How does a small protein grip a surface that mixes exposed hydrophobic side chains with a cluster of acids? That is the problem at this site on a lipocalin family protein from Flavobacterium, and the binder facing it is an 81-residue minibinder.

Target: MKKIIVLILFVSLGCSDSEDNSNGLMMNKIVGDWKLVGYYDDEEDPETGLNYHTVENGFETTFRQNKTFETTFIPSGTYSGKFNIANDSILTFNYATTPSGISNPERFKILILNDNVLEYVAPGAIFGPQLRLEKINNP

Starting binder: MIKRKTLESKLPDGSKLKVKVRYDTETGILEVLMLYDKPDQDLFMFFSSKDVEKFKNSPYFQALPEEAQELVLKLIEEVMQ

Predicted structure:
């Protein structure tokens, strides 16, 4: 009795794996290639009256099943590292090499994630932007 | 208090630069949003920090031609006064 209870407690104490169940559903949706198509901020577009602004040739980010990413969000190349999604809402980028002037890790709050749309924003950002990425055509 | 300025410019090579600068005088946070449409590459860039020197040393700033760098720094100085 006492030995079995202690073994169960040690397994329970070391277990972070149960948190991956919700991440599995998010992983199915986020894995793929994504392109920035627009952003929301605190200014209206004078032609539409909306706080949404389109971007024609935005950056691209790839999320892979093994929890790695590559992105062109940062100029002068492609940056890579590992990502994580916690609490079904916190997207964390851990850059393999810290880009100059960028916080590492970098965290965003996911507001929308479905099969075709990813929207996220820096938590606590005063001015925005809330980014809208769309999944790139994959055959 | 939140100070903000926007710059839109066409550069001599035909590229387009749009910069939104926002500065919160209470927190000291500077935010810079840039859309830079180069002939061979379009860039969307966002920077947020209390440390303006981090922006000047960032790949976002260094990706700009010198003329654009001067415009952006002037815009930042105007908002931070």
């Amino acid at each position: 009795m006492k030995k079995i209870i202690v073994l169960i407690l040690f397994v329970s104490l070391g277990c972070s794996d149960s948190e991956d169940n919700s991440n599995g559903l998010m992983m199915n949706k986020i894995v793929g290639d994504w392109k920035l198509v627009g952003y929301y901020d605190d200014e209206e577009d004078p032609e539409t009256g909306l706080n949404y602004h389109t971007v024609e040739n935005g950056f691209e980010t790839t999320f892979r099943q093994n929890k790695t990413f590559e992105t062109t969000f940062i100029p002068s190349g492609t940056y890579s590292g590992k990502f994580n999604i916690a609490n079904d809402s916190i997207l964390t980028f851990n850059y393999a090499t810290t880009p100059s002037g960028i916080s590492n890790p970098e965290r965003f709050k996911i507001l929308i994630l479905n099969d075709n749309v990813l929207e996220y924003v820096a938590p606590g950002a005063i001015f925005g932007p809330q980014l809208r990425l769309e999944k790139i055509n994959n055959p | 208090m939140i100070k903000r300025k926007t710059l839109e410019s066409k550069l001599p090579d035909g590229s387009k630069l749009k910069v939104k600068v926002r500065y919160d005088t209470e927190t000291g946070i500077l935010e810079v949003l840039m859309l830079y449409d180069k002939p061979d590459q379009d860039l969307f860039m966002f920077f947020s920090s209390k440390d303006v020197e981090k922006f000047k040393n960032s790949p976002y700033f260094q990706a700009l031609p010198e003329e654009a760098q001067e415009l952006v720094l002037k815009l930042i100085e105007e908002v931070m006064q």

Every structure and effect described here is computed, an unverified prediction rather than a measurement. Each mutant is built on the running best and compared with it.

Q: The first mutant carries T6->A, K20->M, F47->L and Y60->F. Binder K20 forms salt bridges with target D41 and E43, Y60 rests on target I74, P75 and I102, T6 grazes target E43, and F47 has no lasting contact. Is this an improvement?

A: No, it is a predicted step backward, with no reliable binding pose. Losing lysine's charge may matter, but the four swaps cannot be separated.

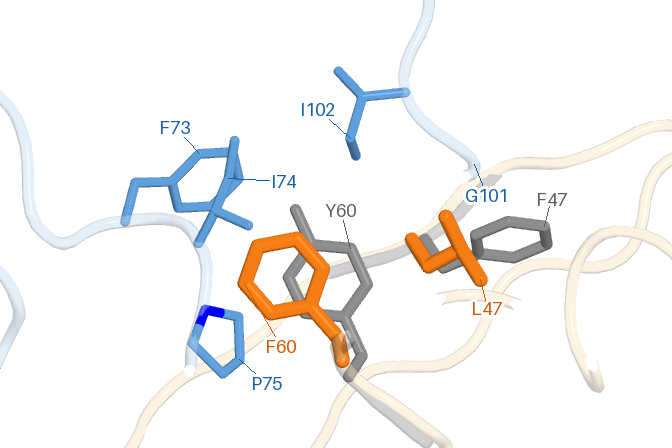
Y60->F and F47->L laid onto the earlier pose near target I74, P75 and I102, with old side chains gray, new ones orange and target residues blue. In every panel, a dashed line is a polar contact in that particular model; some don't hold up in repeat predictions, and the text doesn't count them.

Q: Binder D42 hydrogen-bonds to target N57, and Y60 lies against target I74, P75 and I102. What's the verdict on D42->Y with Y60->V?

A: Unfavorable: weaker predicted binding, and an uncertain pose. Tyrosine may crowd the loop, or valine may fall short of the hydrophobic patch.

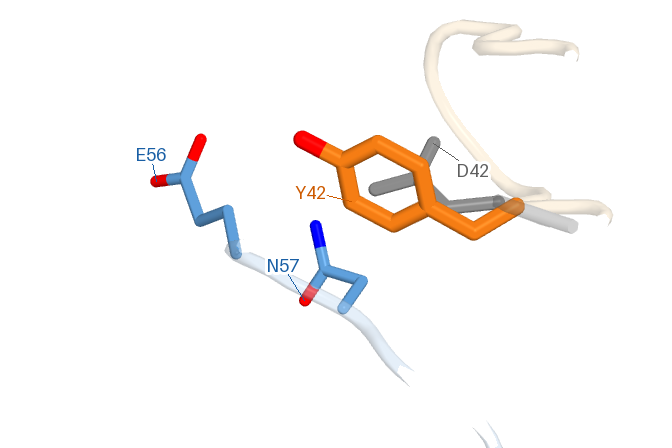
D42->Y laid onto the earlier pose, beside target E56 and N57.

Q: Binder E31 touches target F127 and hydrogen-bonds to its backbone. What does E31->Q do?

A: Predicted binding is essentially unaltered, so the starting design stays. Glutamine still touches F127 but loses the hydrogen bond, which apparently counts for little in this pose.

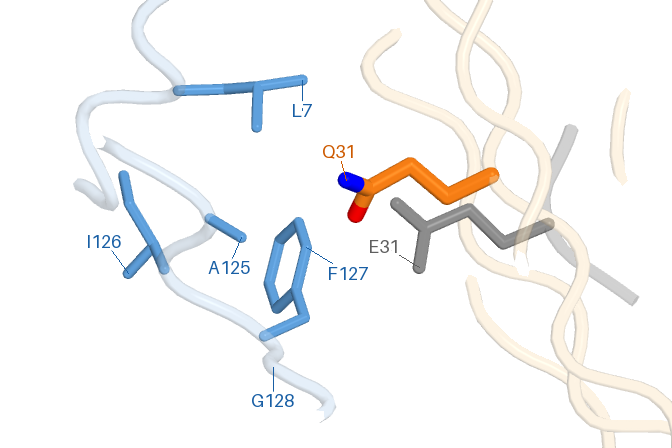
E31->Q beside target I126 and F127.

Q: Take R4->Q, E31->L, L35->F and F46->Y. Besides E31's hold on target F127, binder R4 pairs with target D42, L35 meets target Y39 and V55, and F46 meets target G128 and P129. Would skipping this mutant mean missing a better binder?

A: No, predicted binding declines, and no dependable pose emerges. Removing two polar links while enlarging two interface side chains offers several possible causes.

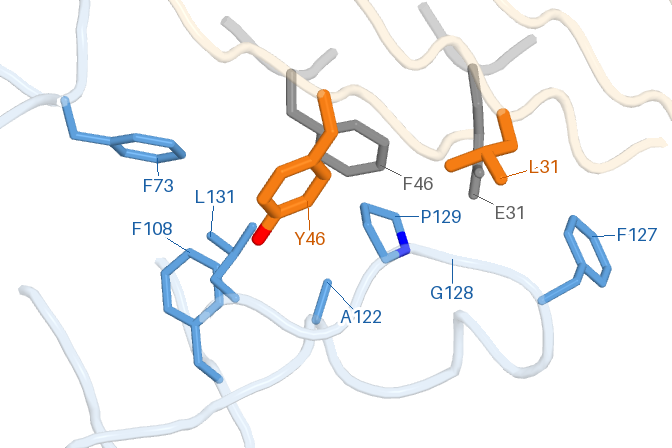
F46->Y and E31->L near target F127, G128 and P129.

Q: Among K10->E, D37->T, A63->S and Q69->R, only binder A63 starts with a steady contact, on target P75. Do these swaps improve the design?

A: No, the mutant is predicted to be on par and is not kept. Serine just brushes target P75 and S76, and the other three stay out of contact, which probably explains the indifference.

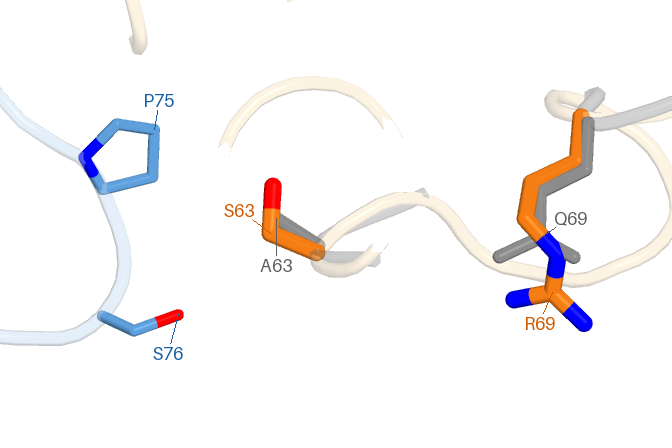
A63->S and Q69->R, with target P75 and S76.

Q: Binder K20 bridges target D41 and E43, while F44 nestles among target L36, Y39, F59 and L131. What's the verdict on K20->R with F44->A?

A: Strongly unfavorable: much weaker predicted binding, without a credible pose. Arginine keeps the charge, so the likelier cause is alanine leaving a hydrophobic patch unfilled.

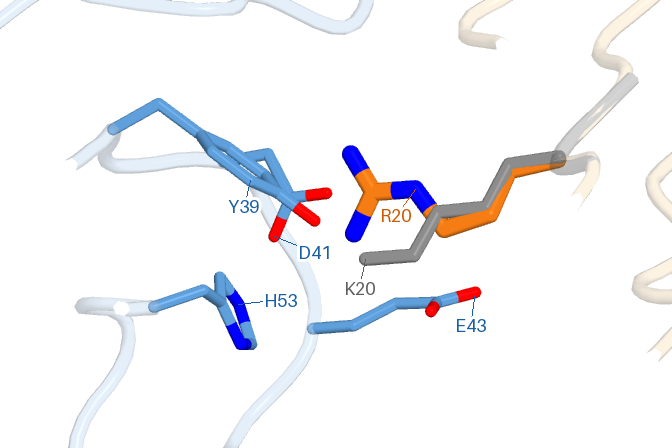
K20->R laid onto the earlier pose, near target D41 and E43.

Q: Binder K18 has no stable contact, and L35 leans on target Y39 and V55. What follows from K18->Y with L35->H?

A: Enhanced predicted binding, and this becomes the running best. Y18 lies against target Y39 and H53 and hydrogen-bonds to D41. H35 keeps leucine's contacts and adds a hydrogen bond to Y39. Rings with polar groups plausibly suit this mixed surface, although the pose also shifts and rearranges other contacts.

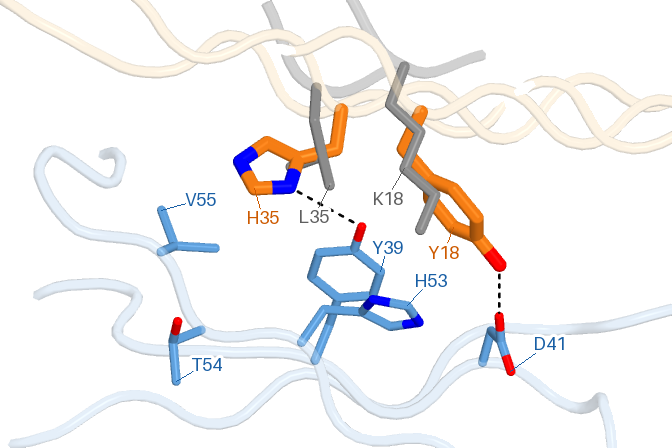
L35->H and K18->Y with target Y39, D41, H53 and V55.

Q: Binder E31 now lies along target A125 to F127, bonding to the I126 and F127 backbone, and L43 touches target P75. Would skipping E31->Q with L43->F mean missing a better binder?

A: No, predicted binding falls. Q31 retains only the F127 contact, while F43 still touches P75. Glutamate may matter more in the shifted pose, where it accepts more hydrogen bonds, but L43->F could also be responsible.

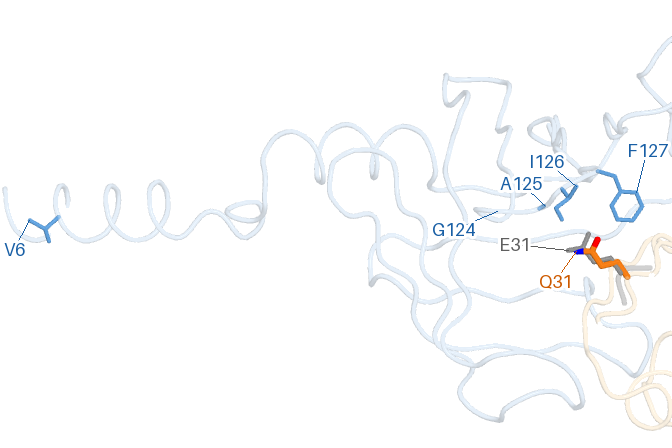
E31->Q beside target A125, I126 and F127.

Q: Binder Y18 engages target Y39, H53 and D41. R22 pairs with target D42, bonds to the I126 backbone and touches I126 and F127. Is Y18->F with R22->K an improvement?

A: No, it is a modelled step backward. F18 loses the D41 bond and hardly reaches Y39. K22 keeps the salt bridge and F127 but lets go of I126. Both the hydroxyl and arginine's broad tip may have been useful.

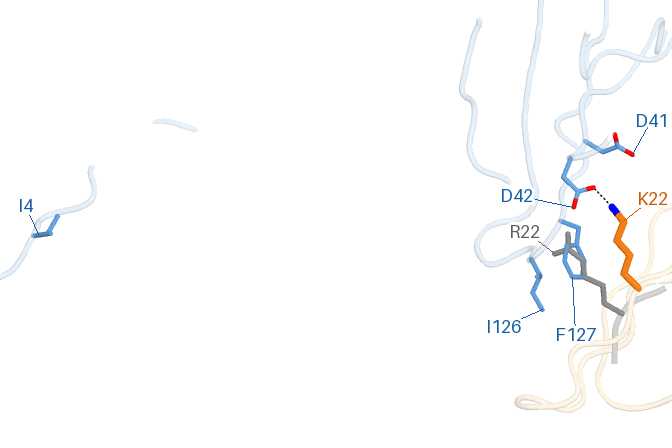
R22->K near target D42, I126 and F127.

Q: With binder R22 spanning target D42, I126 and F127, what's the verdict on R22->Y alone?

A: Favorable: stronger predicted binding, and the swap is kept. Tyrosine hydrogen-bonds to D42 and lies against I126 and F127. Its ring probably suits these hydrophobic neighbors well enough to make the salt bridge dispensable.

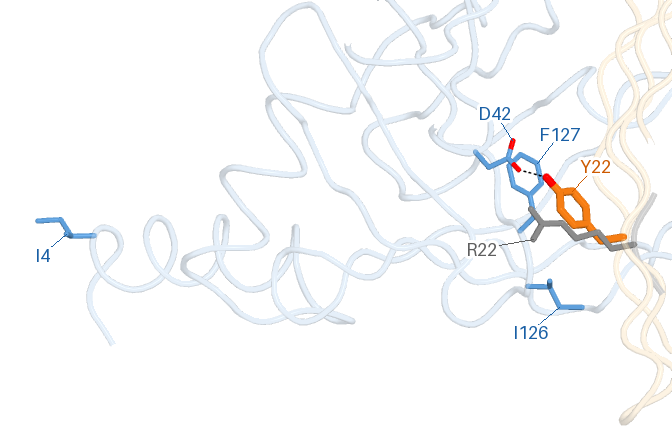
R22->Y near target D42, I126 and F127.

Q: Binder V21 makes no regular contact, and D40 skims target N57. What do V21->A and D40->E do?

A: Predicted binding is enhanced, and both carry forward. A21 stays out of contact and E40 still only skims N57, so the contacts do not explain the gain.

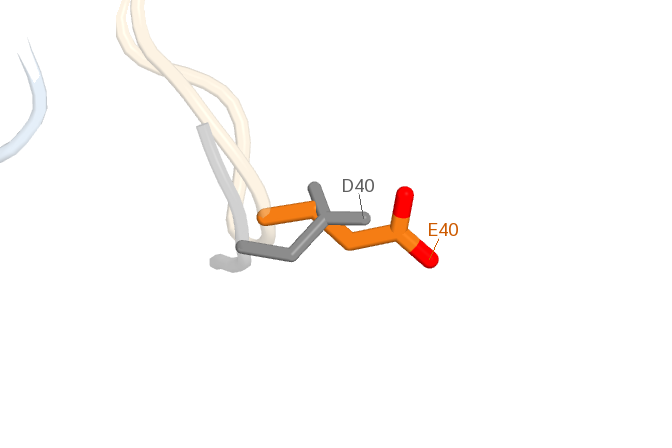
D40->E, with no target residue close enough to draw.

Q: Consider Y22->R, E31->V, L33->K and F44->V. Binder Y22 and E31 hold the target loop around I126, L33 touches target Y39 and P129, and F44 touches those two plus L36 and L131. Would skipping this mutant mean missing a better binder?

A: No, predicted binding drops sharply and the pose is unresolved. Valines cannot replace glutamate's hydrogen bonds or phenylalanine's bulk, and lysine brings charge to a hydrophobic spot. Any of these could contribute, as could losing Y22.

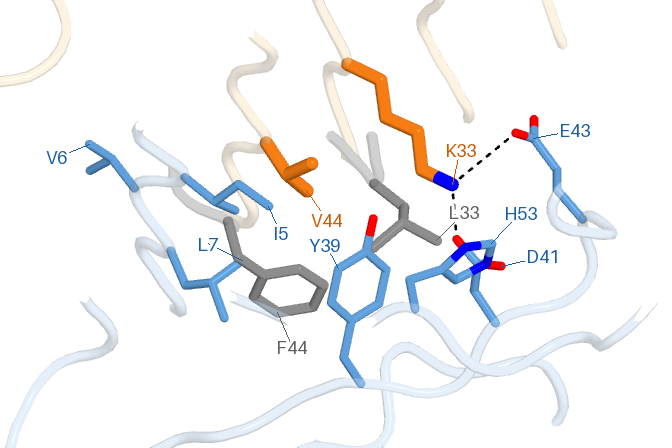
F44->V and L33->K, with target Y39, D41, E43 and H53.

Q: Binder F46 covers target A122, G124, F127 and P129. Is F46->I an improvement?

A: No, it is predicted to bind less well. Isoleucine reaches only target P129 and L131, and binder E31 loses its G124 contact and A125 bond. A flat ring seems to fit this loop better than a branched chain.

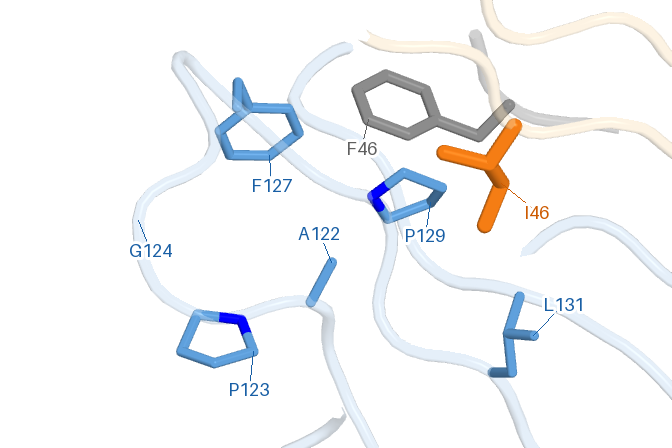
F46->I near target A122, G124, F127, P129 and L131.

Q: Binder Y22 engages target D42, I126 and F127, and binder N57 makes a backbone hydrogen bond with target S100. What's the verdict on Y22->K with N57->D?

A: Strongly unfavorable: far weaker predicted binding. K22 pairs with D42 and touches F127 but again misses I126, while D57 scarcely meets S100. Restoring a salt bridge apparently cannot cover these losses.

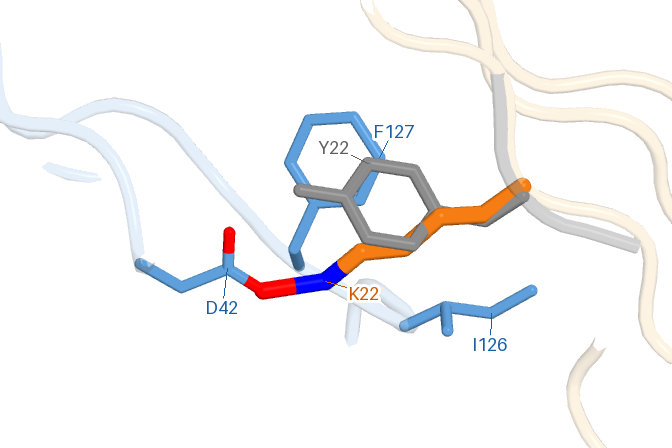
Y22->K near target D42, I126 and F127.

Q: Next come F44->L, M45->Y, P59->L and Y60->F. Binder F44 sits on target L36, Y39, P129 and L131, and M45 has no steady partner. P59 touches target I74, P75 and S100, and Y60 touches target F73, I74, P75 and I102. What is the consequence?

A: Enhanced predicted binding, and all four are kept. L44 retains L36, Y39 and L131, and F60 retains F73 and I102. Y45 meets target G101 and I102, bonding to the G101 backbone. L59 reaches target Y79, P99 and S100 and makes a backbone-to-backbone bond with S100, perhaps because leucine has the amide hydrogen that proline lacks. A broader grip on this loop may explain the gain, though no swap is isolated.

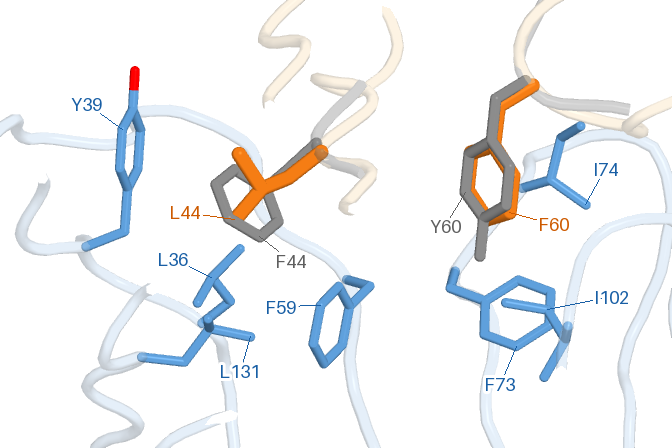
F44->L and Y60->F with target L36, Y39, F73, I102 and L131.

Q: Take R4->N, E40->S, F46->R and L59->E. Binder R4 pairs with target D42, E40 grazes target N57, F46 covers the target loop from A122 to P129, and L59 meets target Y79, P99 and S100. Would skipping this mutant mean missing a better binder?

A: No, predicted binding falls steeply, with no trustworthy pose. Putting charges at two hydrophobic contacts while removing a salt bridge probably costs too much.

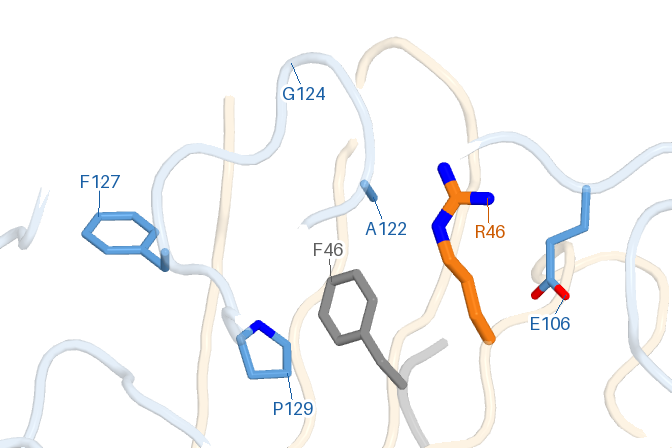
F46->R near target A122, G124, F127 and P129.

The best design overall carries K18->Y, V21->A, R22->Y, L35->H, D40->E, F44->L, M45->Y, P59->L and Y60->F. It is predicted to bind far better than the start, through a confidently modelled interface.

Final binder: MIKRKTLESKLPDGSKLYVKAYYDTETGILEVLMHYDKPEQDLLYFFSSKDVEKFKNSLFFQALPEEAQELVLKLIEEVMQ

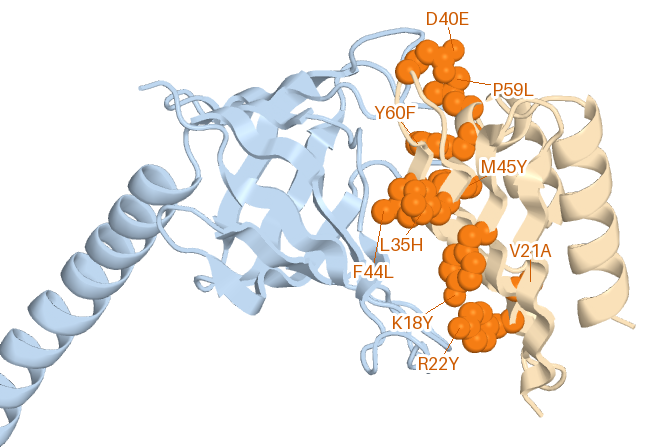
The final complex, with the target pale blue, the binder pale orange and side chains that differ from the start as orange spheres.

The predictions favor a hydrophobic center: leucine or phenylalanine at binder 44 and leucine at 33 against target Y39 and its neighbors, and phenylalanine at 46 against the loop around target F127. Binder E31 holds that loop's backbone, while R4 and K20 meet the acids at target 41 to 43. Where hydrophobic and polar groups adjoin, they favor rings that can hydrogen-bond: Y18, Y22, H35 and Y45. Binder L59 and F60 cover the patch around target P99 and I102.

Single swaps support only tyrosine over arginine at 22 and phenylalanine over isoleucine at 46; the rest is inferred from contacts and combined swaps. On that evidence, the predictions disfavor very small side chains at binder 44, lysine at 22, and charges at 33, 46 or 59.